What mutations teach about a minibinder for single-stranded DNA-binding protein

The target is single-stranded DNA-binding protein from Bacteroidota: MAGVNKVILIGNLGADPEVRHLQNGASVANFRIATSETYKDRQTGERREQTEWHNLVAWRGLAEITEKYLRKGSKVYVEGKLRTRQWQDKDGNTKYTTEIHLDELTMLDRPNDGGAAPQRASAPAAQGATAASGPADATMEDDDLPF

The starting minibinder is: PLPDLDPDDPNFLERFDDARMDFWDALTAPPGDFNEGAAKYYSPEDLARFLRDMDAYERLRRQ

This is the structural model for those sequences.
Amino acid sequence: MAGVNKVILIGNLGADPEVRHLQNGASVANFRIATSETYKDRQTGERREQTEWHNLVAWRGLAEITEKYLRKGSKVYVEGKLRTRQWQDKDGNTKYTTEIHLDELTMLDRPNDGGAAPQRASAPAAQGATAASGPADATMEDDDLPF
Amino acid sequence: PLPDLDPDDPNFLERFDDARMDFWDALTAPPGDFNEGAAKYYSPEDLARFLRDMDAYERLRRQ
């Protein structure tokens, strides 16, 4: 009887990906993403944040996308499968590492560096400041949302 | 050695996924040089076949 092994995550890279090229031309990437959850501390009533790190493995085309487009801080949507491998450290202790082998990866950052990325971050600014807009316009809507 | 898989096998996707995991396990246990590990455990012919099977896997999985 088969079960389900499926992981879906949205998170941010903690460092630039590590990408390796095998002698036969295949690529594999290894990187980590962080996911965060806010919850209320049951004892104090204060909001707290819990961050979980996930080890990801991408093969071939996904690894190439990772190498070309992802960097520290990039936000991604991923789907994959959990796999746990067993290994022994130098002291002979058995260790387990759980990794997510990716089946899908979608960049959630502004994926249009080739299109219209005006600037990395013209700070303030959410600038939505696309090529057409003046910077001043995009920053005036602090009362645009009644919320 | 890497298995000789047939993309027309109705179980090909599962068989390749297992082979890929075995390959990954061999290359990462213990942590070491990834390309040196590949050469240590697998012949160039095995690696070429693995690449062809990976291409087939990605095509078939998207269907």

All structures and binding outcomes here are computed predictions, not measurements.

1. The starting binder has no reliable pose, so its Ala38 (helix 2) and Ala48 (helix 3) have no known partners. Is valine in place of Ala38, with arginine in place of Ala48, a predicted gain, loss or wash? A wash. The pose remains uncertain, and both mutations are dropped.

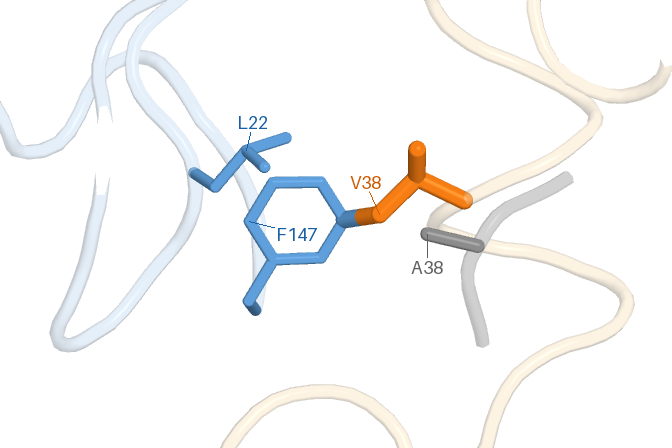
Valine in place of Ala38 near target Leu22 and Phe147, with the old side chain gray, the new one orange and target residues blue. Dashes in these pictures mark polar contacts in a single prediction; the discussion ignores those that don't recur across predictions.

2. The binder's Ala29 lies in a loop, also without known partners. What is the expected effect of glutamine in its place? Essentially none. The polar side chain does not settle the pose, and alanine stays.

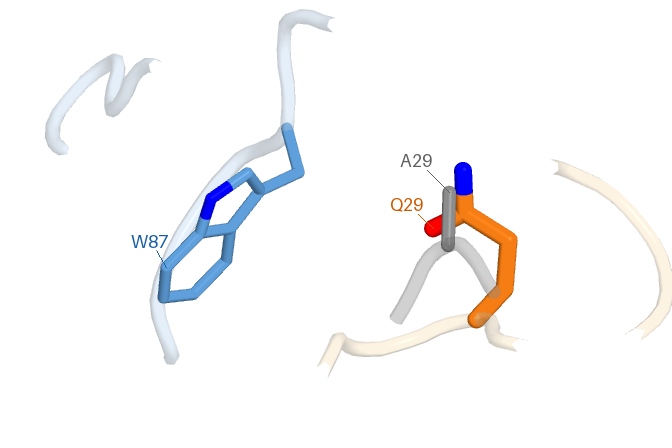
Glutamine in place of Ala29, with target Trp87.

3. The binder's Thr28, in helix 1, has no assignable contacts either. Should phenylalanine in its place leave predicted binding intact, or change it? Leave it about intact. Even a large aromatic ring yields no dependable pose, so threonine stays.

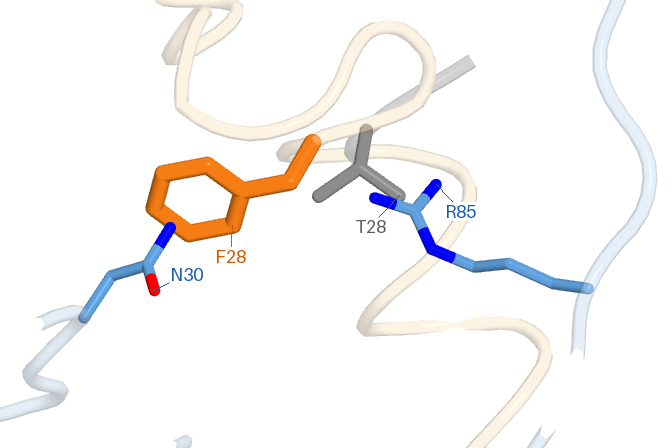
Phenylalanine in place of Thr28, with target Asn30 and Arg85.

4. Does predicted binding get worse or better with asparagine in place of Gly37, a helix 2 residue of the still unplaced binder? Better, and this mutant becomes the running best. A pose emerges, yet Asn37 makes no consistent target contact. Replacing flexible glycine may steady the binder's own shape.

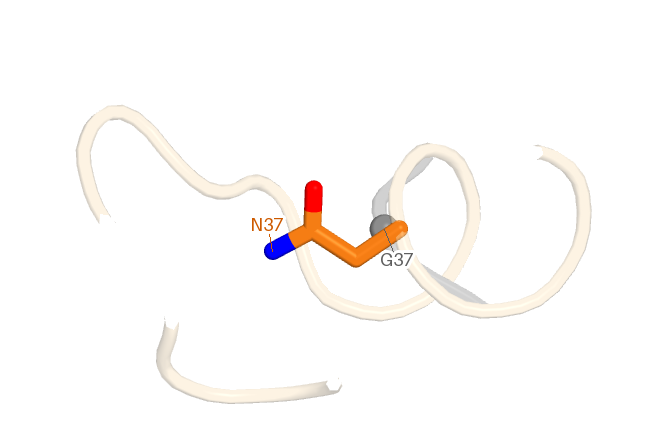
Asparagine in place of Gly37, with no target residue close enough to draw.

5. The binder's loop residues Ala29 and Pro31 make no lasting target contact. Does glutamine in place of Ala29, with glycine in place of Pro31, improve predicted recognition? Yes, and both join the running best. Neither new residue holds the target, but binder Leu51 now reaches target Gly25. A more flexible loop might let the helices settle, though neither mutation is tested alone on this background.

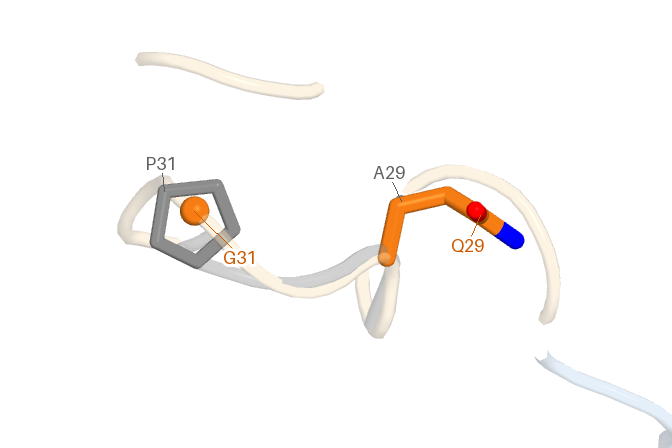
Glutamine in place of Ala29 and glycine in place of Pro31, with no target residue close enough to draw.

6. The binder's Arg20, in helix 1, rests against target Trp59. Is lysine in its place a gain, loss or wash? A predicted loss, so arginine stays. Lysine keeps that contact, but the salt bridge from binder Arg61 to target Glu104 disappears. Charge alone seems insufficient, and arginine's broad, flat tip may fit better.

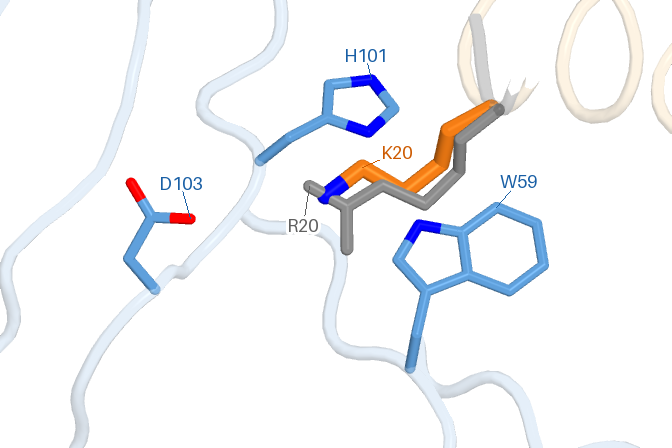
Lysine in place of Arg20, with target Trp59, His101 and Asp103.

7. The binder's Leu47, in helix 3, lies against target Asn24 and hydrogen-bonds to it through the backbone. What should arginine in its place do to binding? It is expected to have little effect, and leucine stays. Both contacts survive while others shuffle elsewhere, plausibly because a backbone bond asks little of the side chain.

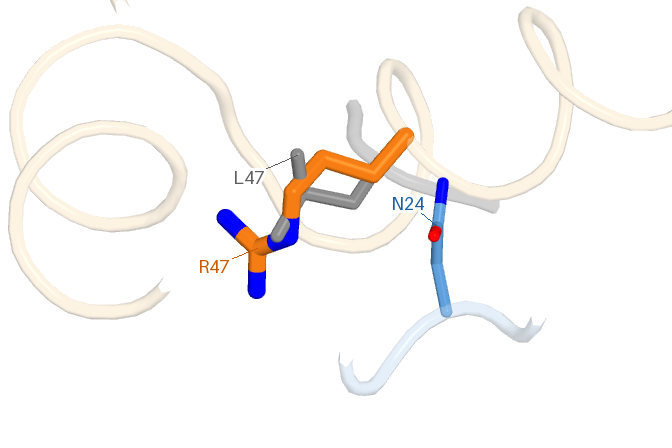
Arginine in place of Leu47, with target Asn24.

8. The binder's Leu51, in helix 3, nestles against target Asn24, Gly25, Ala26 and Arg60. Would asparagine in its place preserve predicted binding, or change it? Change it for the worse, so leucine remains. Asparagine touches Asn24 and hydrogen-bonds to its backbone but loses the other partners. The polar bond apparently cannot repay the lost nonpolar packing.

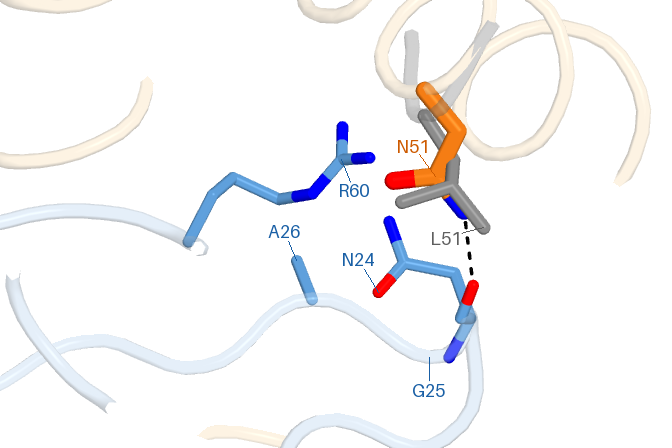
Asparagine in place of Leu51, with target Asn24, Gly25, Ala26 and Arg60.

9. Binder Arg20 leans on target Trp59, while binder Glu58, in helix 3, touches target Arg60 and hydrogen-bonds to the Gly61 backbone. Is binding better or worse with tyrosine in place of Arg20 and glycine in place of Glu58? Worse, the prediction says, and neither is kept. Tyrosine hydrogen-bonds to target Trp59 and His101 and touches Arg83, but glycine loses hold of the target and the pose moves. Glycine may also weaken the helix, though either mutation could be responsible.

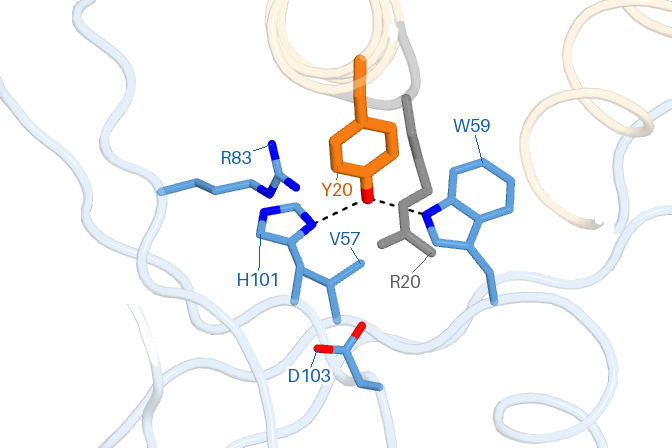
Tyrosine in place of Arg20, with target Val57, Trp59, Arg83, His101 and Asp103.

10. The binder's Phe23, in helix 1, sits against target Leu22 and Trp59. Does methionine in its place improve predicted recognition? Yes, greatly, making this mutant the running best. Methionine keeps only Trp59, while binder Arg20 gains a hydrogen bond to the target's Leu102 backbone. Other contacts are lost, so the large gain is not readily explained. Perhaps a flexible chain seats the helix better than a rigid ring.

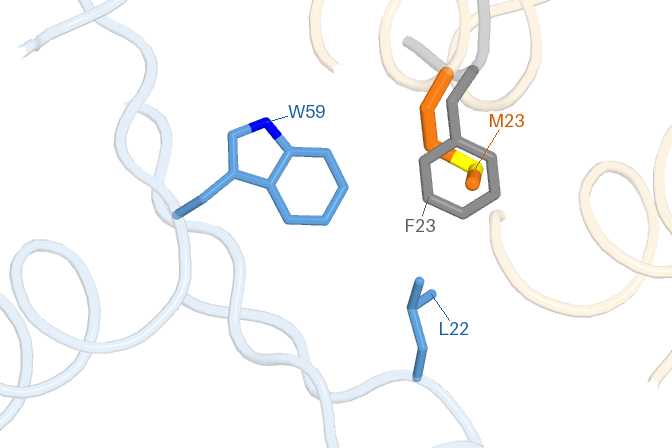
Methionine in place of Phe23, with target Leu22 and Trp59.

11. Binder Leu27, in helix 1, touches target Leu22 and Trp59, and binder Leu51 touches target Ala26 and Arg60. Gain, loss or wash for lysine in place of Leu27 with isoleucine in place of Leu51? A large predicted loss, and both are discarded. The binder no longer has a reliable pose. A charge on a nonpolar patch, an awkwardly branched isoleucine, or both could be the cause.

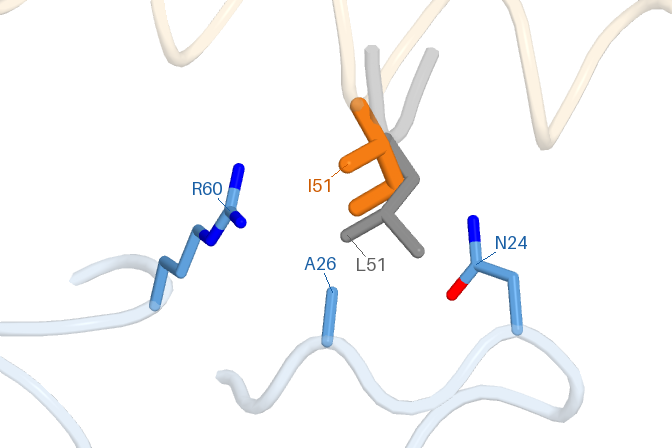
Isoleucine in place of Leu51, with target Asn24, Ala26 and Arg60.

12. Binder Arg20 now touches target Trp59, bonds to the Leu102 backbone and forms a salt bridge with Asp103, close to the like-charged Lys81. Binder Met21 lies against target Lys81, Arg83 and His101. What is expected from isoleucine in place of Arg20 and asparagine in place of Met21? Much weaker predicted binding, so neither is kept. Isoleucine retains only Trp59, and asparagine only Arg83. Shorter side chains probably cannot span this surface, and isoleucine cannot make arginine's polar bonds.

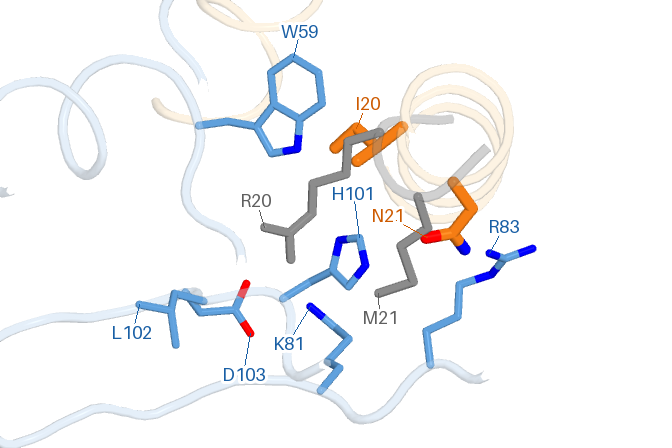
Isoleucine in place of Arg20 and asparagine in place of Met21, with target Trp59, Lys81, Arg83, His101, Leu102 and Asp103.

13. Binder Leu27 still meets target Leu22 and Trp59, and binder Leu51 meets target Ala26 and Arg60. Will histidine in place of Leu27, with phenylalanine in place of Leu51, leave predicted binding intact or change it? Change it, much for the better, and both enter the running best. Histidine keeps only Leu22. Phenylalanine spreads across target Leu22, Asn24, Ala26, Trp59 and Arg60, with a backbone hydrogen bond to Arg60, and binder Asp17 pairs with target Arg83. The ring plausibly fills this patch better, but the credit belongs to the pair.

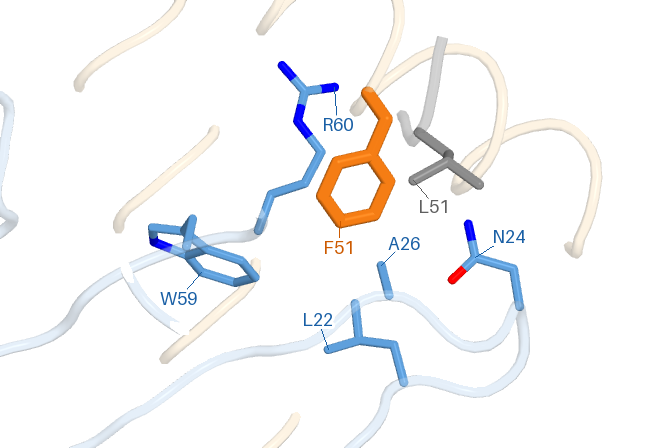
Phenylalanine in place of Leu51, with target Leu22, Asn24, Ala26, Trp59 and Arg60.

14. Binder Met23 rests on target Trp59, and binder Phe51 covers the patch just described. Does binding get worse or better with leucine in place of Met23 and asparagine in place of Phe51? Far worse, by prediction, and both are dropped. Leucine still touches Trp59, while asparagine hydrogen-bonds to target Arg60 but loses the ring's packing. That echoes mutant 8, although leucine may share the blame.

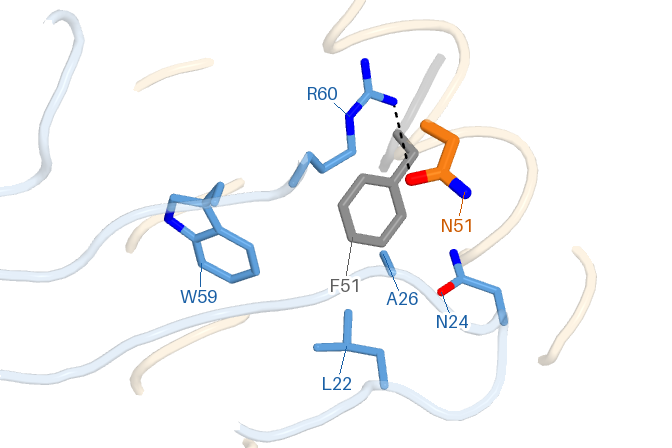
Asparagine in place of Phe51, with target Leu22, Asn24, Ala26, Trp59 and Arg60.

15. The binder's Phe34, in helix 2, presses on the target's Arg20 and Val28. Does leucine in its place improve predicted recognition? No, it worsens sharply, and phenylalanine stays. Leucine loses Val28, and binder Asn35 loses its bond to the target's Gln23 backbone. The larger ring likely both bridges this surface and positions its neighbor.

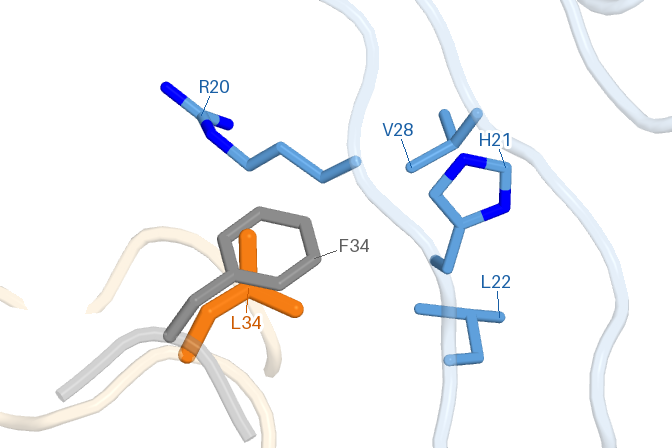
Leucine in place of Phe34, with target Arg20, His21, Leu22 and Val28.

16. The binder's Asn35, in helix 2, hydrogen-bonds to the backbone of target His21 and Gln23 and touches Leu22 and Gln23. Is serine in its place a gain, loss or wash? A large predicted loss, so asparagine stays. Serine only grazes His21. It is probably too short to replace an amide that can both donate and accept hydrogen bonds.

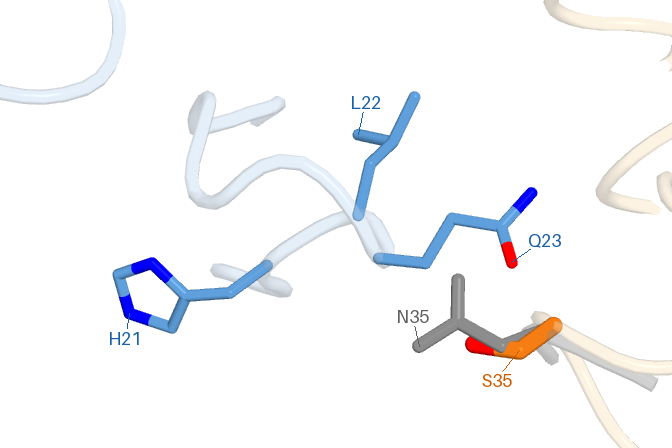
Serine in place of Asn35, with target His21, Leu22 and Gln23.

The best design overall is mutant 13, which carries Met23, His27, Gln29, Gly31, Asn37 and Phe51. It has a confidently modelled interface and is predicted to bind far better than the start.

Its sequence is: PLPDLDPDDPNFLERFDDARMDMWDAHTQPGGDFNENAAKYYSPEDLARFFRDMDAYERLRRQ

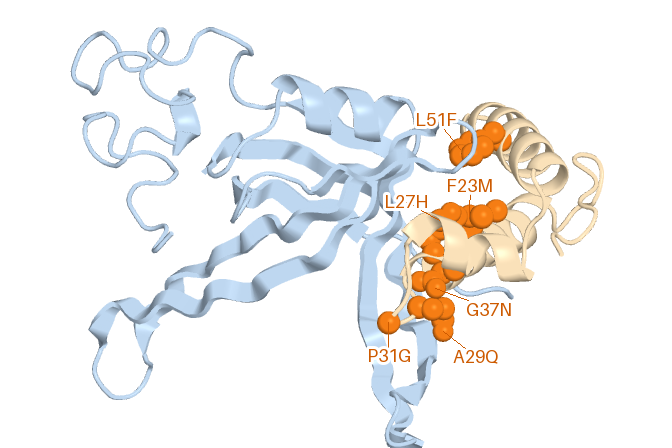
The final complex, with the target pale blue, the binder pale orange and side chains that differ from the start as orange spheres.

The predictions favor a binder that surrounds target Trp59 and Leu22 with fitted, largely nonpolar side chains: flexible methionine at binder position 23 and phenylalanine at 51, the latter tested together with histidine at 27. They also favor an aromatic ring at 34 against target Val28, asparagine at 35 for the target's backbone, and arginine at 20 reaching toward target Asp103. Binder Trp24 and Phe50 also pack on Trp59, and salt bridges join binder Asp17 and Asp18 to target Arg83, Asp25 to Arg85, Asp55 and Glu58 to Arg60, and Arg61 to Glu104, though none of these was tested alone. Away from the interface, asparagine at 37 is preferred to glycine. The predictions argue against replacing the binder's Arg20, shrinking its side chains at 34 or 35, or trading packing at 51 for a small polar group.